The target was DNA mimic protein DMP19 C-terminal domain-containing protein, from Gammaproteobacteria.

Target sequence: MTDRLPCRACGHLILPTTAARNDGLCMPCKGGYRQNIEDGKRFHAERRRYLASPQALYWSALVNRVYDGREGFAGLSPAERSYYAVSVLSGEVHNGGFDQYFGNSSGDQYQAARAGLRELEAEDALALLERAAALLFGDGPVPVSQAERQLRMPTWADEPDRDCEAALDALDTRFYALADALGERLLAHARHHALFALDEPDEA

Starting nanobody, numbered sequentially along the chain: QVQLVESGGGLVQPGRSLRLSCAASGYGKIYLLMAWYRQAPGKQRELVASIFLFFFIEYADSVKGRFTISRDNGKNTVYLQMNSLKPEDTAVYYCNVDDTDYWGQGTQVTVSS

Backbone model:
């Protein structure tokens, strides 16, 4: 068996034939992608650790009950409904804005998100959510059905109203500024209702 | 068994946008983790972005600020919105669910003038 040689750039051990072919470099260093490989390994390890946490296990079970459970969202307790609906709202808006929230199946629980934000006393976030709904759907009720919401929402190809798009973007930006405070209220809610195991809050 | 069908790739000029989709199917559960990987010619497959049920979202540094991963659990679908595309983004893009060894055929993205 031939001893392996260190890559002259990163030090990872490679076969002598690889070194001879690549001027002493491993393939990732020769190709300029070594750092992307190392970032991926760290990211994968961090994901695995998070996925084993009580919060992640609770969240996956909760989402699964909504989409794959016999009772769906209606089978959640009031405390679970608030946690689910507000968490989904926050995640969707933070990722792709209110447009994404209302366009995805997540918008089916709009009324529960309103109630949850009110329960959490997140009045600024509630106001932003209601303003976004008014921009997209007017004074009437927000359609419960994803298909109906998508039919009534602007598309980029059909969008004649640049002012509406800009107004939604402004609401998204204001919502981003509330993200930390909303996250703290969600954790306090989860702790109060013992939804999953949490570390004790900061000592007095 | 997991089945993954990627779509939405194409040939575009630098600075343009594409939106990729991946429909995942399998036994009737929501996948916890969905991710996009890419593989350029002569390179290893690398992580581009991942999302865990709306909360834990990660991006490769080379795409942060330009790409957005999202998912629609009602459709069991993950998306990759790719804005401000560069020639360096040229690759076959693959989705993955729950860190499984299952891969689809991928969708080709080519960014060239």
């Amino acid at each position: 068996m031939t001893d392996r040689l260190p890559c002259r750039a990163c030090g990872h051990l490679i076969l002598p034939t690889t070194a001879a072919r690549n001027d002493g470099l491993c393939m990732p260093c020769k190709g300029g992608y070594r750092q992307n490989i190392e970032d991926g390994k760290r990211f994968h390890a961090e994901r695995r650790r998070y996925l084993a946490s009580p919060q992640a296990l609770y969240w996956s079970a909760l989402v699964n009950r909504v989409y794959d459970g016999r009772e769906g969202f209606a089978g959640l307790s009031p405390a679970e409904r608030s946690y689910y609906a507000v968490s989904v709202l926050s995640g969707e808006v933070h990722n792709g804005g209110f447009d994404q929230y209302f366009g995805n199946s997540s918008g089916d629980q709009y009324q529960a998100a309103r109630a949850g934000l009110r329960e959490l006393e997140a009045e600024d976030a509630l106001a932003l959510l209601e303003r976004a709904a008014a921009l997209l759907f007017g004074d009437g009720p927000v359609p419960v059905s994803q298909a109906e919401r998508q039919l009534r929402m602007p598309t980029w190809a059909d969008e004649p109203d640049r002012d509406c798009e800009a107004a939604l973007d402004a609401l998204d930006t204001r919502f981003y500024a509330l993200a930390d405070a909303l996250g703290e209220r969600l954790l306090a809610h989860a702790r109060h209702h013992a939804l999953f195991a949490l570390d004790e809050p900061d000592e007095a | 068994q997991v089945q993954l069908v990627e779509s939405g790739g194409g040939l575009v000029q630098p600075g343009r946008s594409l939106r990729l989709s991946c429909a995942a199917s399998g036994y009737g559960k929501i996948y916890l983790l969905m991710a996009w990987y890419r593989q350029a010619p002569g390179k290893q497959r690398e992580l581009v972005a991942s999302i865990f049920l709306f909360f834990f979202i990660e991006y490769a540094d080379s795409v942060k600020g330009r790409f957005t991963i999202s998912r629609d659990n009602g459709k069991n679908t993950v998306y990759l919105q790719m804005n401000s595309l560069k020639p360096e983004d040229t690759a076959v893009y693959y989705c993955n669910v729950d860190d499984t060894d299952y891969w689809g055929q991928g969708t080709q993205v080519t960014v060239s003038s």

All structures and outcomes were computed rather than measured, with each effect inferred by comparing predicted interfaces.

## Mutant 1

Changing Asp99 to Ile in the binder's CDR3 ranked far worse than the template, the best design so far. Aspartate had formed a salt bridge with target Arg47, which a hydrocarbon side chain cannot do. The mutant had no reliable pose, suggesting that this charge pair helped anchor the complex.

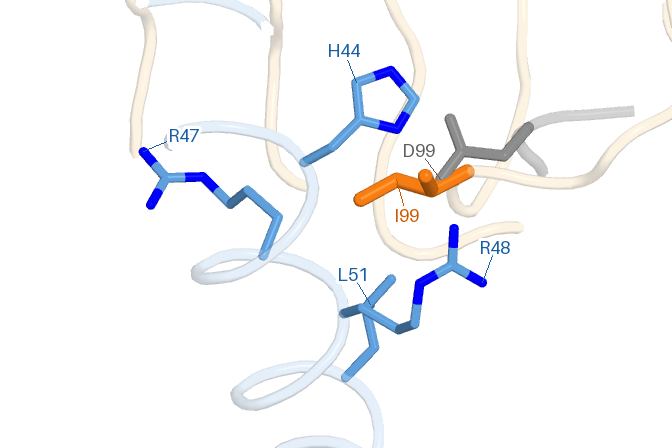
Asp99 to Ile near target Arg47, with the old side chain gray, the new one orange and target residues blue. Throughout, dashed lines are the polar contacts of just the one model drawn; only those that persist from model to model count as bonds in the text.

## Mutant 2

Lys29 to Phe in CDR1 was predicted to impair binding severely. Lysine had only grazed target Asp68, and the mutant could not be placed with confidence. Losing a positive charge near an acid may have mattered, but so faint a contact hardly explained the drop.

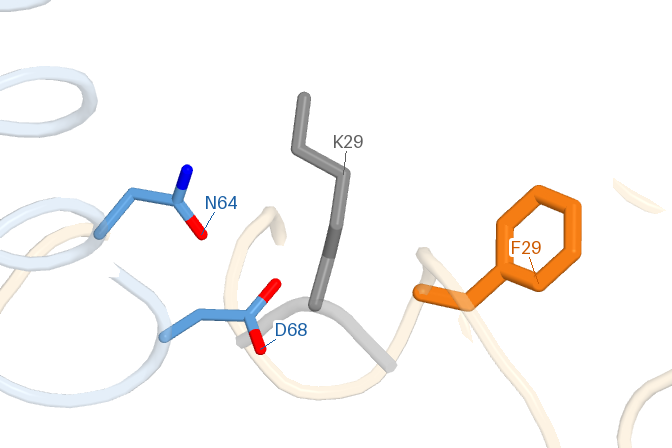
Lys29 to Phe, overlaid on the template's pose, near target Asn64 and Asp68.

## Mutant 3

Ile51 to Ser in CDR2 ranked lower and left the docking uncertain. Isoleucine had made only marginal contact with target Asn95, so its hydrophobic bulk may instead have supported the binder's own loop.

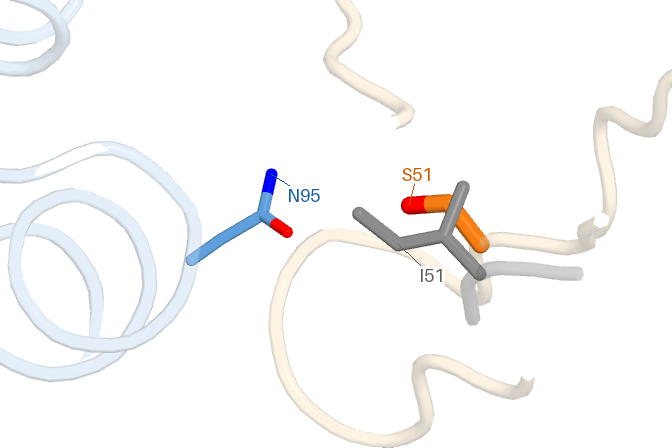
Ile51 to Ser near target Asn95.

## Mutant 4

With Phe54 changed to Glu in CDR2, the design ranked far lower. The ring had rested against target Val88, Gly91 and Glu92. No dependable pose emerged, plausibly because a carboxylate suited neither the nonpolar surface nor the neighboring acid.

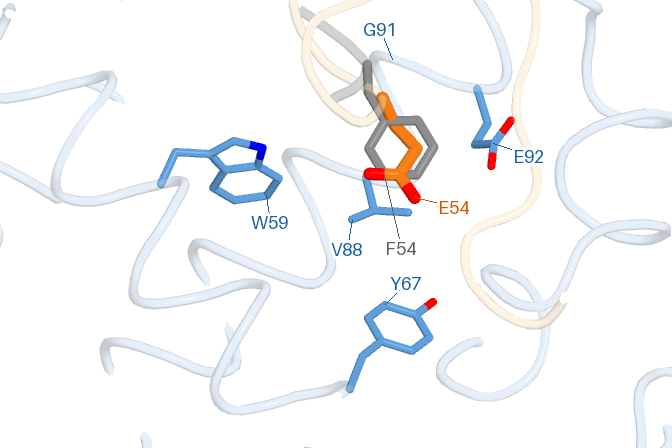
Phe54 to Glu near target Val88, Gly91 and Glu92.

## Mutant 5

Together, Gly28 to Ala, Leu53 to Pro and Asp99 to Ala ranked far worse. Gly28 had brushed target Asp68, while Leu53 had packed against target Trp59, Ser60 and Val63 and hydrogen-bonded through its backbone to Trp59. Proline lacks a backbone NH, and alanine cannot pair with target Arg47, but the unresolved pose could not be blamed on one edit.

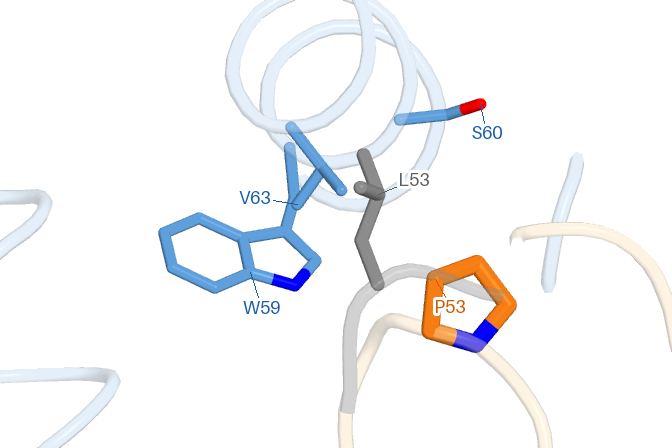
Leu53 to Pro near target Trp59, Ser60 and Val63.

## Mutant 6

Ile30 to Tyr in CDR1 was predicted to impair binding greatly. Isoleucine had lain against target Tyr67, and the mutant found no convincing placement. The larger ring may have crowded this site.

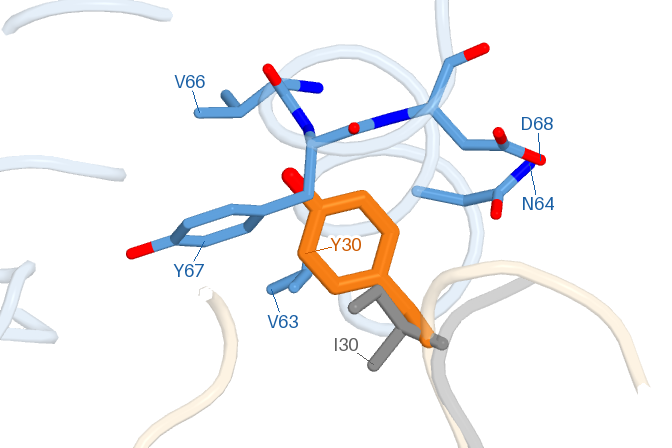
Ile30 to Tyr, overlaid on the template's pose, near target Val63, Asn64 and Tyr67.

## Mutant 7

Phe54 to Lys ranked far lower. Although lysine could in principle pair with target Glu92, no trustworthy pose replaced the ring's packing. With both charges disfavored, the patch around target Val88 and Gly91 appeared to need a hydrophobic partner.

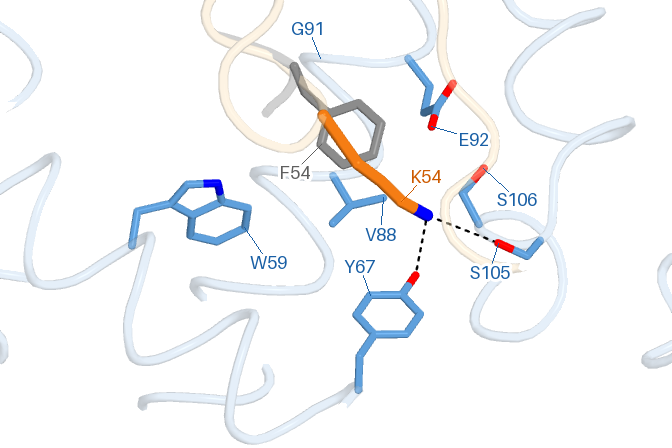
Phe54 to Lys near target Val88, Gly91 and Glu92.

## Mutant 8

The CDR1 edit Leu33 to Trp ranked worse. Leucine had packed against target Arg47. Tryptophan can stack on arginine, but the pose became uncertain, perhaps because the indole was too large here.

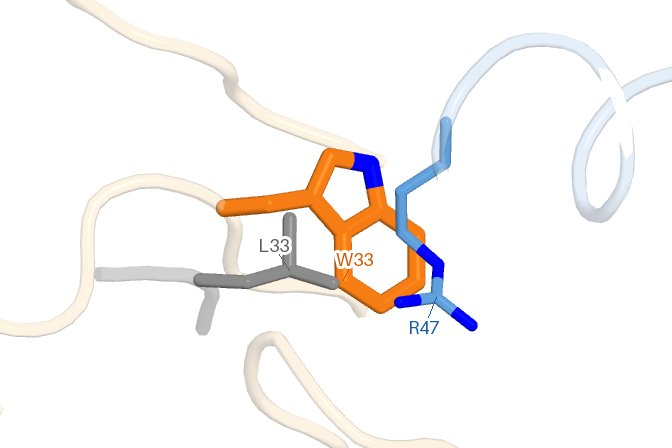
Leu33 to Trp beside target Arg47.

## Mutant 9

Replacing Asp99 with Phe was predicted to impair binding sharply, and no credible complex formed. An aromatic ring apparently could not substitute for the salt bridge to target Arg47 any more than isoleucine had.

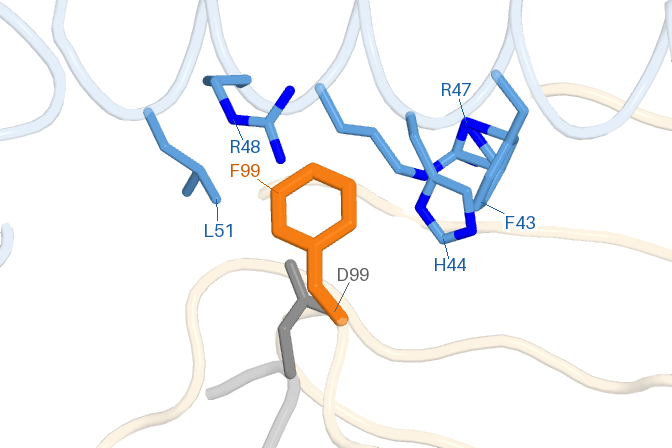
Asp99 to Phe near target His44, Arg47 and Arg48.

## Mutant 10

Leu32 to Phe in CDR1 ranked higher and became the template. Leucine had touched target Ser60, whereas the ring reached Asn64 as well. The pose shifted, costing the binder some packing against target Tyr33, Asn36 and Trp59, but wider coverage of the helix may have outweighed this.

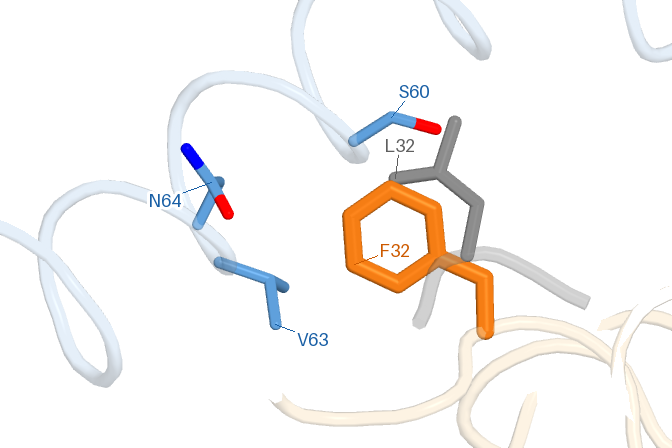
Leu32 to Phe near target Ser60, Val63 and Asn64.

## Mutant 11

Combining Phe32 to Leu, Phe54 to Leu and Glu58 to Gln was predicted to improve binding, and all three were carried forward. The restored Leu32 only skimmed target Ser60 and Asn64. Leu54 kept that site hydrophobic, contacting target Val88 and Glu92 where the ring had met Gly91 and Glu92.

In CDR2, Glu58 had packed on target Phe43 but sat close to the like charge of target Glu46. Neutral glutamine kept the packing and hydrogen-bonded to target Glu46, Arg47 and the Phe43 backbone. Exchanging repulsion for hydrogen bonds was a plausible source of the gain, though it was not tested alone.

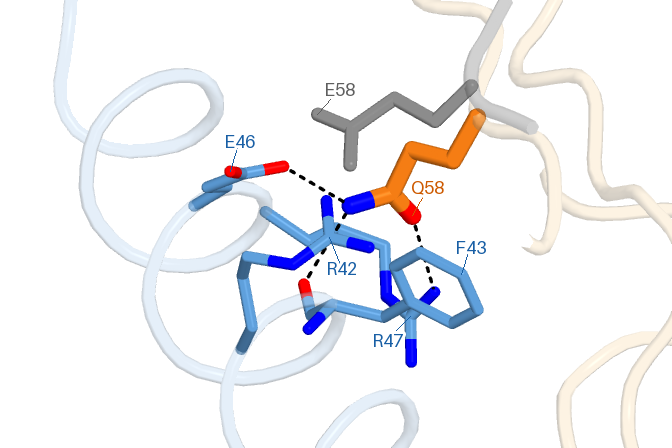
Glu58 to Gln near target Phe43, Glu46 and Arg47.

## Mutant 12

Gly28 to Thr, Ile30 to Phe and Gln58 to Asn together ranked far worse. The pose moved, and Thr28 scarcely reached target Asp68. Ile30 had covered target Val63, Asn64 and Tyr67, but phenylalanine retained only Val63. Asparagine, one carbon shorter than glutamine, still touched target Phe43 but lost the hydrogen bonds. Either loss could have contributed.

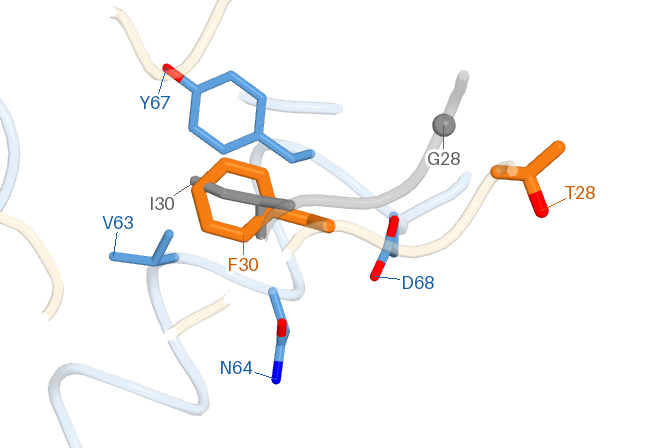
Ile30 to Phe and Gly28 to Thr near target Val63, Asn64, Tyr67 and Asp68.

## Mutant 13

A mutant carrying Gly28 to Leu, Leu54 to Gln and Gln58 to Asn ranked far lower, with no reliable docking. It added bulk near target Asp68, put a polar group where leucine had met target Val88, and shortened the amide that had reached target Glu46 and Arg47. These effects could not be separated.

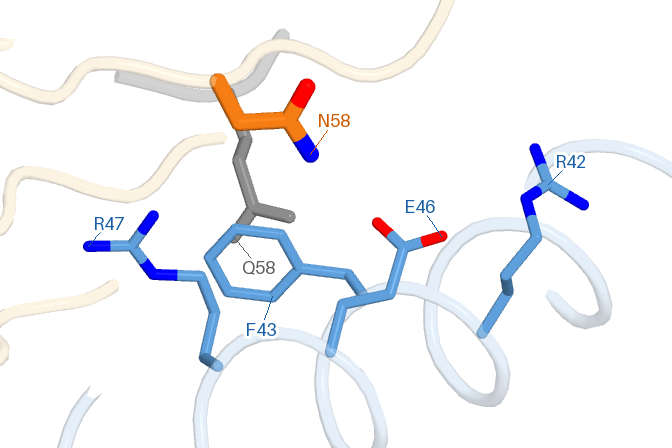
Gln58 to Asn near target Phe43, Glu46 and Arg47.

## Mutant 14

Ile30 to Thr, Phe52 to Tyr and Phe55 to Trp left the ranking essentially unchanged, so the template stayed. Thr30 traded packing for hydrogen bonds to target Asp68. In CDR2, Tyr52 added target Arg47 to its contacts with Tyr50 and Leu51, while Trp55 kept target Trp59 and Ser87 but lost Gly91. Gains and losses may have canceled.

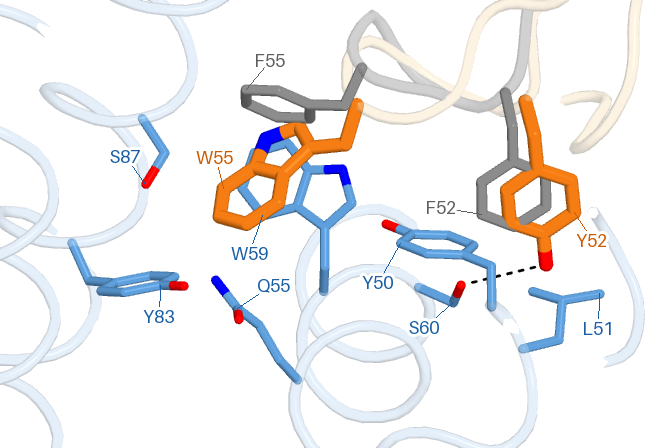
Phe55 to Trp and Phe52 to Tyr near target Tyr50, Leu51, Trp59 and Ser87.

## Mutant 15

On its own, Leu53 to Pro was predicted to impair binding greatly. Proline kept contact with target Trp59 but lost Ser60 and Val63. As the pose shifted, binder Leu54 left target Glu92 and binder Phe55 left target Trp59 and Ser87, suggesting that the rigid residue disturbed its CDR2 neighbors.

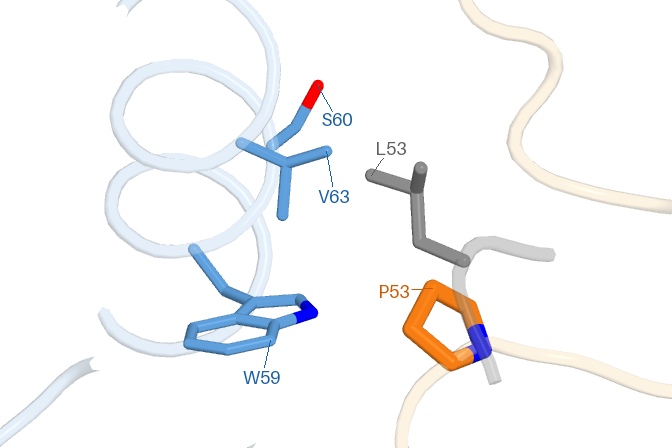
Leu53 to Pro beside target Trp59, Ser60 and Val63.

## Mutant 16

Leu33 to Ile, Phe52 to Trp and Asp99 to Gly ranked far worse in combination, and the binder's position was uncertain. The edits reshaped the side chains packing against target Arg47, Tyr50 and Leu51 and removed the salt bridge. That removal might have sufficed, given the other substitutions at Asp99.

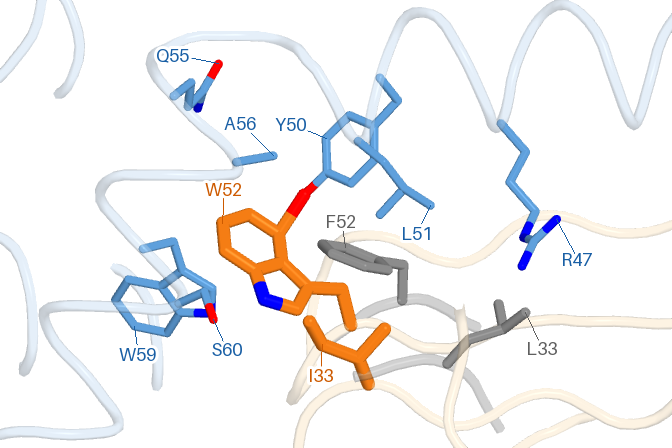
Phe52 to Trp and Leu33 to Ile near target Arg47, Tyr50 and Leu51.

## Mutant 17

Phe55 to Ile ranked better and was adopted as the template. The ring had contacted target Trp59, Ser87 and Gly91. Isoleucine kept Trp59, packed against target Tyr50 and hydrogen-bonded to it through the binder's backbone. Binder Leu54 gained target Gly91, although binder Phe52 lost target Tyr50. The smaller, branched side chain may have let the loop settle more snugly.

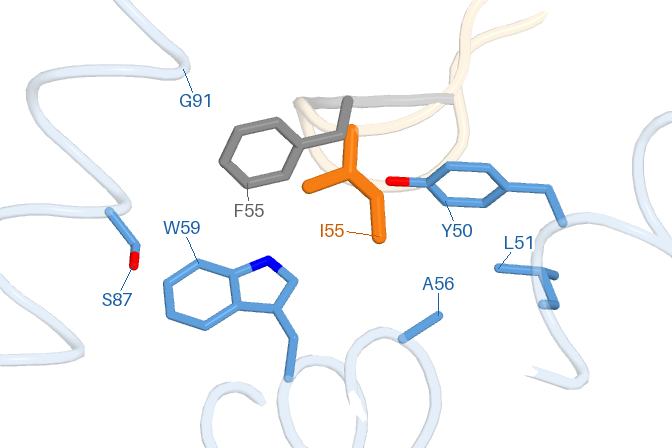
Phe55 to Ile near target Tyr50, Trp59, Ser87 and Gly91.

## Mutant 18

Leu54 to Phe, Ile55 to Gly and Phe56 to Pro, all in CDR2, ranked lower. In a shifted pose, Phe54 reached target Trp59, Val63 and Val88, while Gly55 exchanged isoleucine's contacts for a backbone hydrogen bond to target Asn95. Pro56 gave up the ring's packing on target Glu46, Arg47 and Tyr50, and binder Gln58 lost its bond to the target Phe43 backbone. These losses probably outweighed the gains.

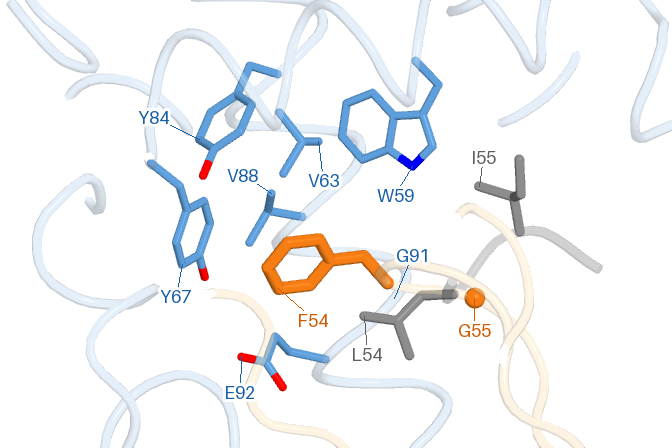
Leu54 to Phe and Ile55 to Gly near target Trp59, Val63, Val88 and Glu92.

## What the target wanted

Mutant 17 was the best design overall. It differed from the start by Phe54 to Leu, Phe55 to Ile and Glu58 to Gln, ranked far higher, and had a confidently predicted interface.

Final sequence: QVQLVESGGGLVQPGRSLRLSCAASGYGKIYLLMAWYRQAPGKQRELVASIFLLIFIQYADSVKGRFTISRDNGKNTVYLQMNSLKPEDTAVYYCNVDDTDYWGQGTQVTVSS

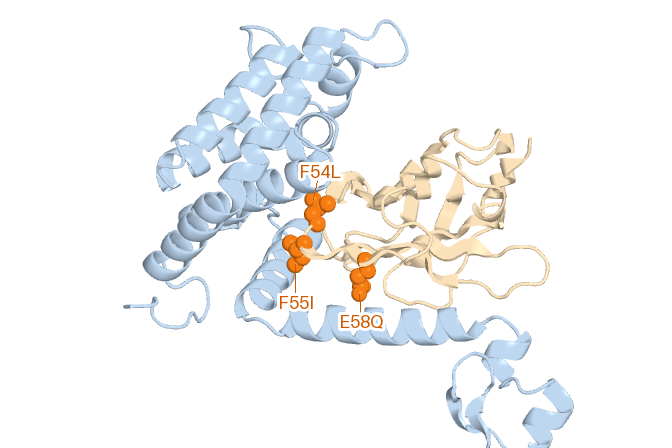
The final complex, with the target pale blue, the binder pale orange and side chains that differ from the start as orange spheres.

The predictions favored a hydrophobic CDR2 from binder positions 52 to 56, lying against target Tyr50, Leu51, Trp59, Val63 and Gly91, with leucine at 53 and 54 and isoleucine at 55. Around target Arg47, they favored an acid at binder position 99, leucine at 33, and a neutral amide at 58 long enough to reach target Glu46. Compact Ile30 suited target Val63 and Tyr67. Binder framework residues 69, 71, 72 and 74 added hydrogen bonds to target Asn95, Asn104, Ser105 and Gln146, but were never varied.

The predictions argued against removing the binder's Asp99, charging position 54, placing proline at 53 or serine at 51, and introducing aromatic rings at 29, 30 or 33.